# Mutations in a nanobody against an archaeal DNA-binding protein

The target is a DNA-binding protein from Archaea, or one domain of it: MAPEDEGGEEAQDPRQRLYQQRMQQLQMEMKKKELLRRMLSDPAYERMMNVRLSNPELYEKVVQSLAYVAQSGKRMDKISDGQLYSLLGKMTEKRETSIEFRRK

Starting nanobody, numbered sequentially: QVQLQESGGGLVQAGGSLRLSCAASGSTSSINLMGWYRQAPGKEREFVAGILPGDLTLYADSVKGRFTISRDNDTVYLQMNSLKPEDTAVYYCAALVVLGLSGGNSKSYWGQGTQVTVSS

Modelled complex:
């Protein structure tokens, strides 16, 4: 039986399309959490889970920055909670995500 | 728009040192990460070192203890000590700008690359 004679995948139940979208979102979140577990110490990971709930924009900014670093697959030391805390402090200053600016 | 200009590459004997520089210009206040990648002939580009806000430095295990990344304003440096022939590659400076806070809204900028050759 040829799959294209079944009315195509475009005729699927809208609930099935919603389910597939939700599964994709869950897979994306799993990948983000996997990244954070690889790169963060346990206390830093827990801090990021709180950040995810309280400041999702900051969560995404950290995730994107770390994903960029991790894309080559090279092993690195985990980021400590103290290092993460300093990173978050610098990133929460609006319009000043630049690295060099104010302390001088 | 961010522009990156590398310098400092060259030929050095094994055990020697080099210092790479990367000057950023343009809209540099929006940079979230600066760092160095390298690509040897026939290999994929790989992360070497990066610097994030709060002076968080990250290193690939293969260079840890030998390379040091640092920043002074819009210029990032890579001090490379105890160089090995395996470090031979084109080194690229990179900058990441997160344009929005939605996933996938980021842009990377790359320099032209500077050749580092370590002879045995």
């Amino acid at each position: 039986m040829a799959p294209e004679d079944e009315g195509g995948e475009e005729a699927q139940d809208p609930r099935q399309r919603l389910y597939q979208q939700r599964m994709q979102q869950l897979q994306m979140e799993m990948k983000k959490k996997e990244l954070l577990r690889r790169m963060l110490s346990d206390p830093a990971y827990e801090r990021m889970m709180n950040v995810r709930l309280s400041n999702p924009e900051l969560y995404e900014k950290v995730v994107q920055s770390l994903a960029y670093v991790a894309q080559s697959g090279k092993r690195m030391d985990k980021i400590s909670d103290g290092q993460l805390y300093s990173l978050l402090g610098k990133m929460t200053e609006k319009r000043e995500t630049s690295i060099e600016f104010r302390r001088k | 728009q961010v522009q990156l200009q590398e310098s400092g590459g060259g030929l050095v004997q094994a055990g020697g040192s080099l210092r790479l520089s990367c000057a950023a210009s343009g809209s540099t206040s929006s940079i979230n990460l600066m760092g160095w990648y390298r690509q040897a002939p026939g290999k994929e580009r790989e992360f070497v070192a990066g610097i994030l806000p709060g002076d968080l430095t990250l290193y690939a295990d293969s260079v840890k203890g030998r390379f040091t990344i640092s920043r002074d304003n819009d210029t990032v440096y890579l001090q490379m000590n105890s160089l090995k022939p395996e470090d031979t590659a084109v080194y690229y400076c990179a900058a990441l700008v997160v344009l929005g806070l939605s996933g996938g809204n980021s842009k990377s900028y790359w320099g032209q690359g500077t050749q580092v050759t370590v002879s045995s």

All structures and binding outcomes described here are computed rather than measured.

## N32→R/Y59→K/L101→R

Predicted binding is reduced, so the starting design remains the reference. In CDR1, R32 brings a positive charge near target K61, a plausible source of repulsion. In CDR3, L101 rests against target E57 and K61, whereas arginine only grazes E57. CDR2 position 59 stays peripheral.

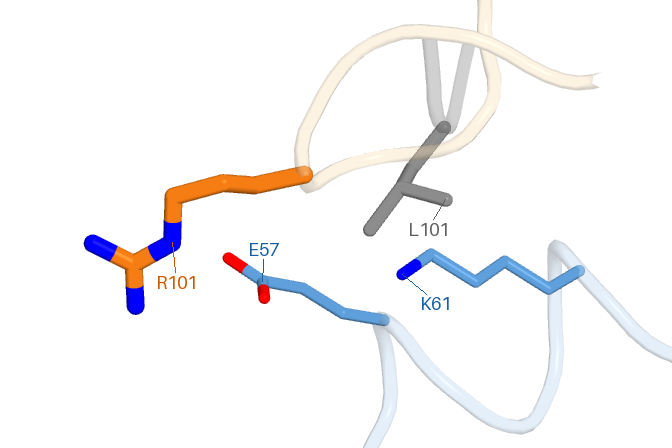
L101→R near target E57 and K61, with the old binder overlaid on the new pose (old side chain gray, new orange, target residues blue). Each close-up shows one of several predicted models, with close polar atoms joined by dashes; the text goes by what most predictions agree on, which may be fewer bonds.

## G54→A/S106→Y/S108→D

This variant outperforms the start in silico and becomes the reference. In CDR2, A54 adds a methyl group against target S86, which glycine hardly reaches. In CDR3, Y106 gains contact with the ring of target Y68, while D108 keeps serine's contact with that residue and adds a hydrogen bond. Any of the three may contribute.

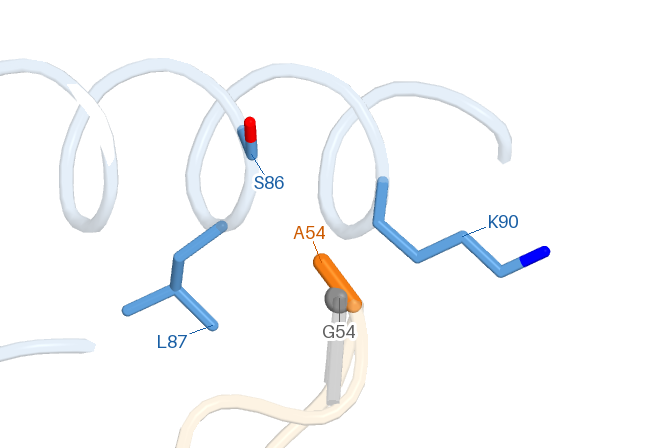
G54→A beside target S86, L87 and K90.

## L56→R/S102→D

The pair ranks far worse and is discarded. In the reference, CDR2 L56 lies against target I79, Q83 and L87, and CDR3 S102 makes a backbone hydrogen bond to target Q64. The variant has no reliable pose, but arginine's charge probably suits leucine's largely nonpolar site poorly.

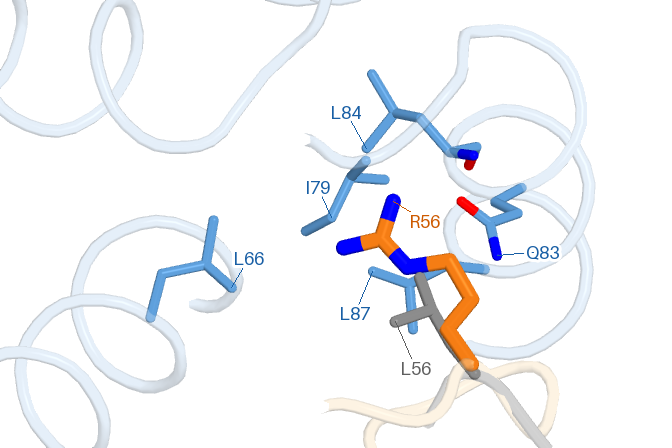
L56→R, overlaid on the reference pose, among target I79, Q83 and L87.

## N32→D/N105→S

Predicted binding is improved, and both mutations enter the reference. Binder N32 only skims target S65 and M91, whereas D32 forms a salt bridge with target K61. In CDR3, S105 loses asparagine's backbone hydrogen bond to target Q64. Charge pairing is the likelier explanation and fits the earlier R32 result, although neither mutation is tested alone.

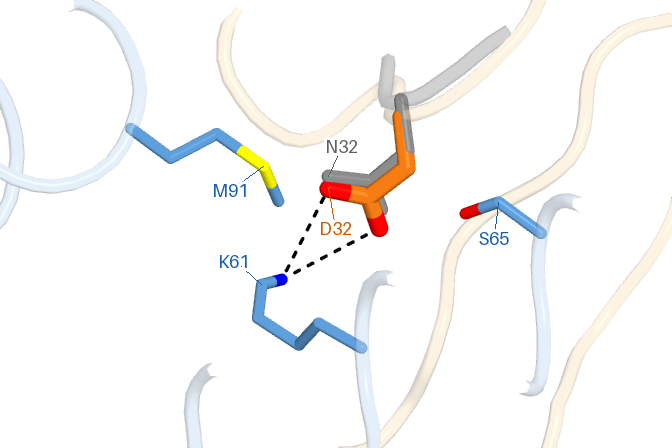
N32→D with target K61, S65 and M91.

## L58→Y/Y106→R/D108→Y

These mutations are predicted to impair binding severely and are dropped. In CDR2, Y58 keeps leucine's contact with target V69 but exchanges I79 for M76. The hold on target Y68 loosens, as R106 only brushes it and Y108 lacks aspartate's hydrogen bond. Binder L33 and F47 also lose target V69, and framework E46 loses its salt bridge to target K74, suggesting a shifted interface.

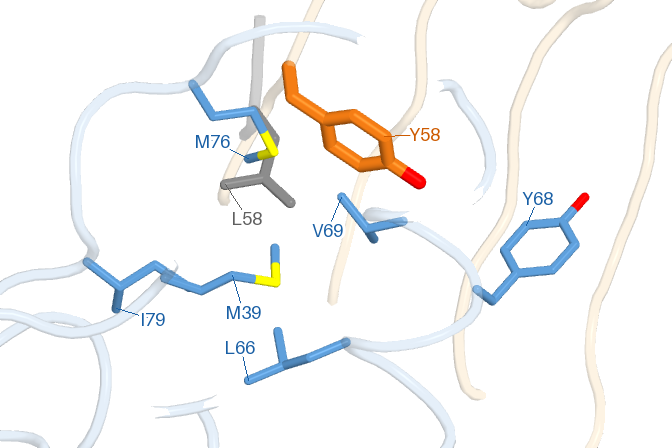
L58→Y among target V69, M76 and I79.

## L56→G/L96→F

By the model, this variant is much less likely to bind, and the reference stands. Glycine removes the side chain covering target I79, Q83 and L87. Phenylalanine adds bulk where CDR3 L96 meets target S65 and Y68. No dependable pose emerges to distinguish a cavity from crowding.

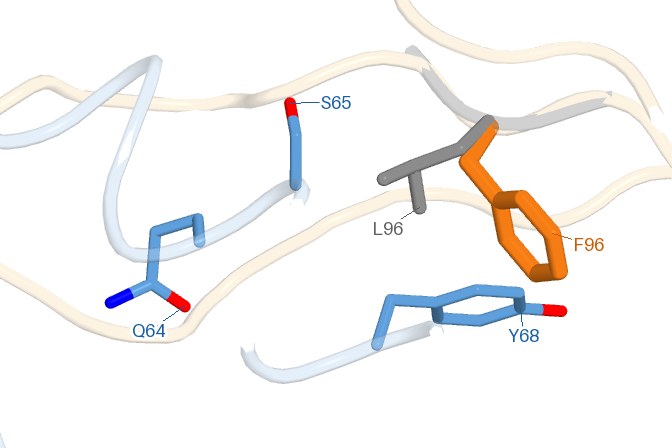
L96→F, placed on the reference pose, near target Q64, S65 and Y68.

## S29→Q/V98→Y

The variant ranks worse and is not retained. In CDR1, Q29 loses serine's backbone hydrogen bond to target K94. In CDR3, V98 contacts target K61 and Q64, but tyrosine keeps only K61. Binder D32 also loses its salt bridge, and Y106 moves from target Y68 to Q64. These losses apparently outweigh new hydrogen bonds from framework Y37 and F47.

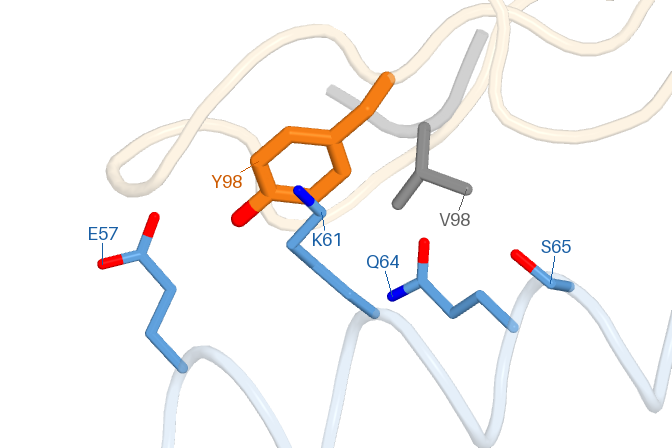
V98→Y alongside target K61 and Q64.

## P53→Y/L58→M

Predicted binding is essentially unchanged, so the reference is kept. In CDR2, Y53 preserves proline's contacts with target L87 and M91 but not K90, which forms a salt bridge with binder D55. Binder A54 loses target S86. M58 retains target V69 and I79 and adds L66, suggesting that a flexible nonpolar chain can stand in for leucine.

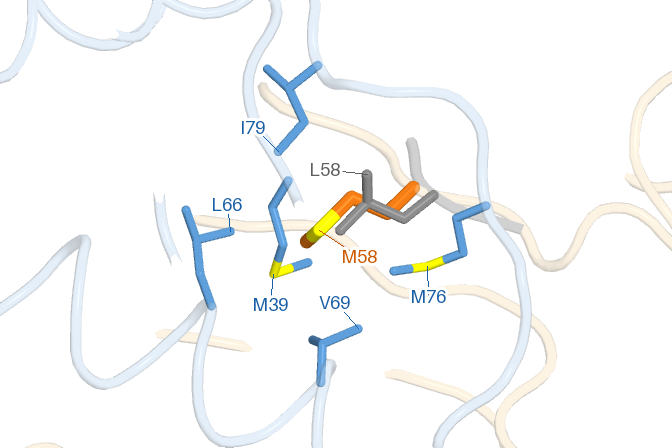
L58→M among target L66, V69 and I79.

## L58→Y/D108→I

This combination underperforms greatly in silico and is set aside. Binder Y58 loses target I79, and I108 touches target Y68 without hydrogen bonding. Once again, binder L33 and F47 leave target V69 and the E46 salt bridge breaks, hinting that the larger ring at 58 displaces neighbouring contacts.

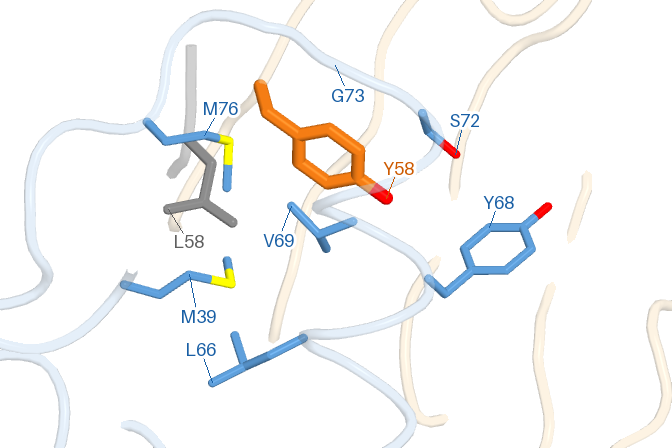
L58→Y near target V69, S72 and M76.

## L52→I/D108→W

Predicted binding is sharply reduced, and neither mutation is kept. CDR2 L52 makes only glancing contact with target S65, L66 and L87, while D108 hydrogen bonds to target Y68. Replacing that small acceptor with tryptophan may be the larger disturbance, but the variant cannot be placed reliably.

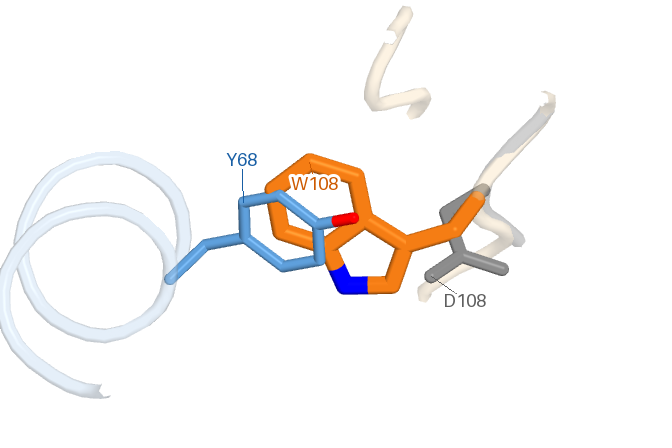
D108→W, superposed on the reference pose, beside target Y68.

## A54→L/L58→D

The variant ranks far below the reference, which stands. Aspartate puts a charge where binder L58 meets the hydrophobic target residues V69 and I79, probably at a high desolvation cost. Binder L54 might also crowd target S86. With the pose uncertain, both explanations are tentative.

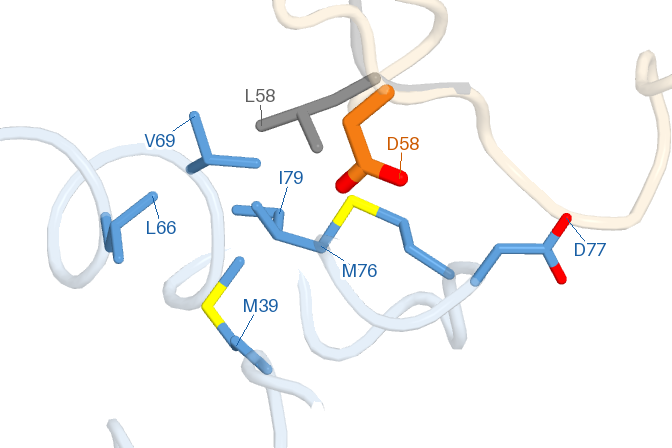
L58→D, overlaid on the reference pose, among target V69, M76 and I79.

## L56→Y/G104→L

Binding is predicted to be strongly impaired, and the pair is discarded. Tyrosine may be too large for leucine's place against target I79, Q83 and L87. Binder G104 scarcely contacts target Q64, but replacing it could restrict the CDR3 backbone. No trustworthy pose is available to settle the cause.

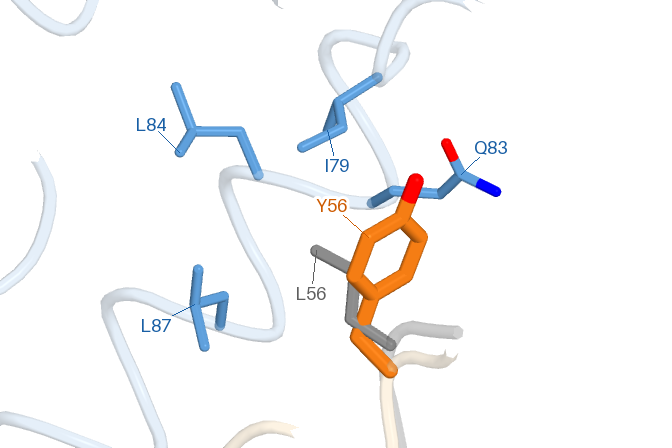
L56→Y with target I79, Q83, L84 and L87.

## Y59→V/L101→S

This variant ranks better and becomes the reference. Like tyrosine, V59 only grazes target R75 and M76. Binder L101 has no persistent contact by this stage, and serine just reaches target E57. Binder L58 gains contact with target M76, which may help, but the mutated residues' own contacts do not explain the improvement.

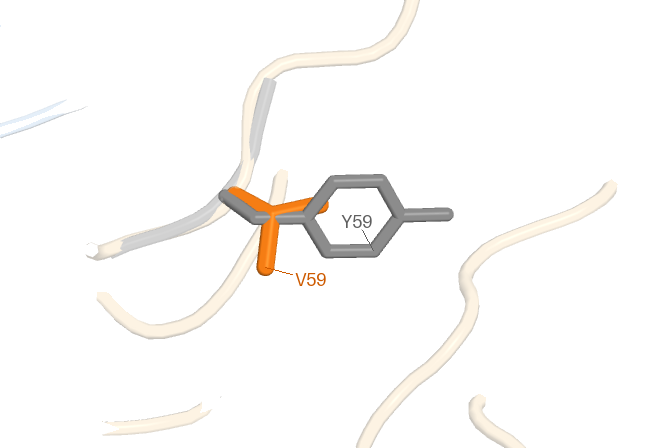
Y59→V, with no target residue close enough to draw.

## L58→Y/V59→Y

The model finds this variant far less likely to bind, so L58 and V59 stay. Y58 keeps target V69 and M76 but loses I79, and Y59 makes no lasting contact. Binder L33, Y37 and E46 lose their packing against target V69, Y68 and K74, respectively. D108 is unmutated here and earlier references tolerate Y59, making tyrosine at 58 the likely main cause.

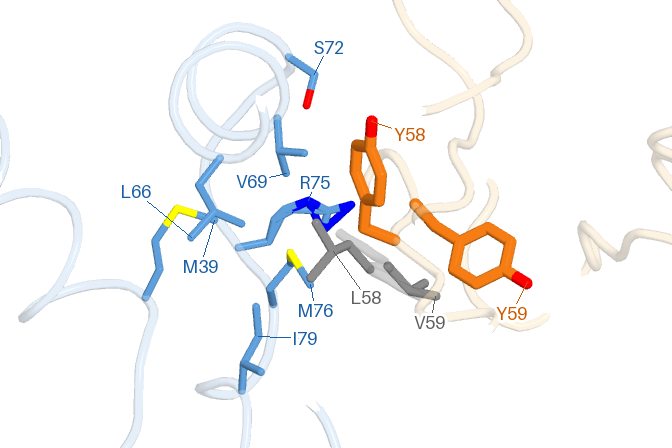
L58→Y/V59→Y near target V69, R75, M76 and I79.

## P53→E/L58→I/D108→G

Predicted binding falls steeply, and the reference is retained. Glutamate introduces charge where P53 rests on target L87, K90 and M91. Isoleucine alters the branching against target V69, M76 and I79, and glycine removes the side chain bonded to target Y68. The pose is unresolved, and these effects cannot be separated.

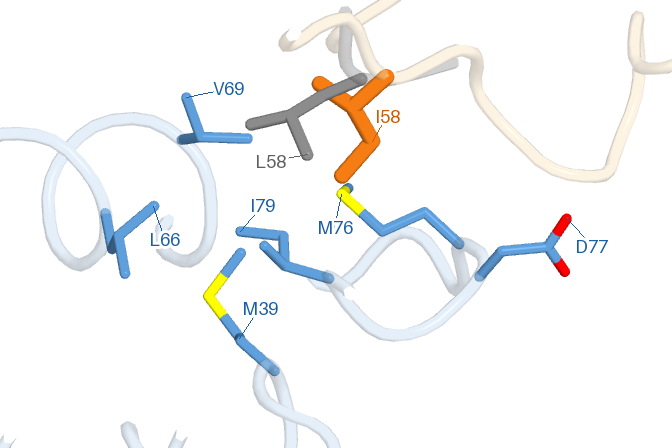
L58→I, placed on the reference pose, among target V69, M76 and I79.

## A54→N/D108→M

The pair underperforms by a wide margin in silico and is not adopted. Binder N54 reaches further than alanine, hydrogen bonding to target S86 and the Q83 backbone and contacting L87 and K90. However, binder P53 loses target K90 and L56 loses target L87, so asparagine may gain at its neighbours' expense. M108 still touches target Y68 but gives up the hydrogen bond.

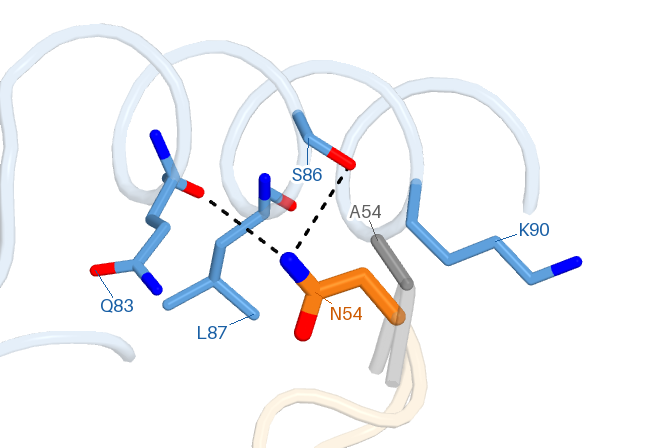
A54→N with target Q83, S86, L87 and K90.

## Final design: N32→D/G54→A/Y59→V/L101→S/N105→S/S106→Y/S108→D

The best design ranks far better than the start and has a confidently predicted interface: QVQLQESGGGLVQAGGSLRLSCAASGSTSSIDLMGWYRQAPGKEREFVAGILPADLTLVADSVKGRFTISRDNDTVYLQMNSLKPEDTAVYYCAALVVLGSSGGSYKDYWGQGTQVTVSS

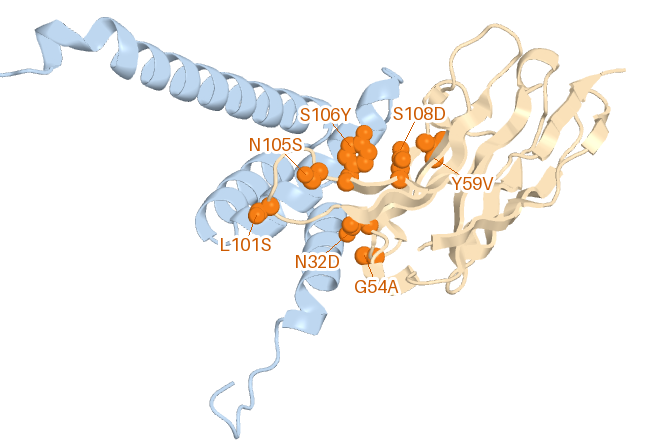
The final complex, with the target pale blue, the binder pale orange and side chains that differ from the start as orange spheres.

## What the predictions favor

The predictions favor moderately sized nonpolar side chains in CDR2. Binder L56 covers target I79 and L87, L58 covers V69, M76 and I79, and P53 and a small A54 line the target helix from S86 to M91. Methionine at 58 and tyrosine at 53 appear tolerated together.

Target Y68 is a second focus, contacted by binder Y37, L96, Y106 and D108. An aromatic ring at 106 and a small hydrogen-bond acceptor at 108 appear to suit it. Charge pairing surrounds these sites: binder D32, E46 and K64 meet target K61, K74 and D77, respectively. The unmutated framework also supplies F47 against target V69 and M76.

The changes to avoid are tyrosine or charge at binder positions 56 and 58, glycine at 56, positive charge at 32, and replacement of D108. Each accompanies poorer predicted binding, although always alongside other mutations, so the individual preferences remain inferences.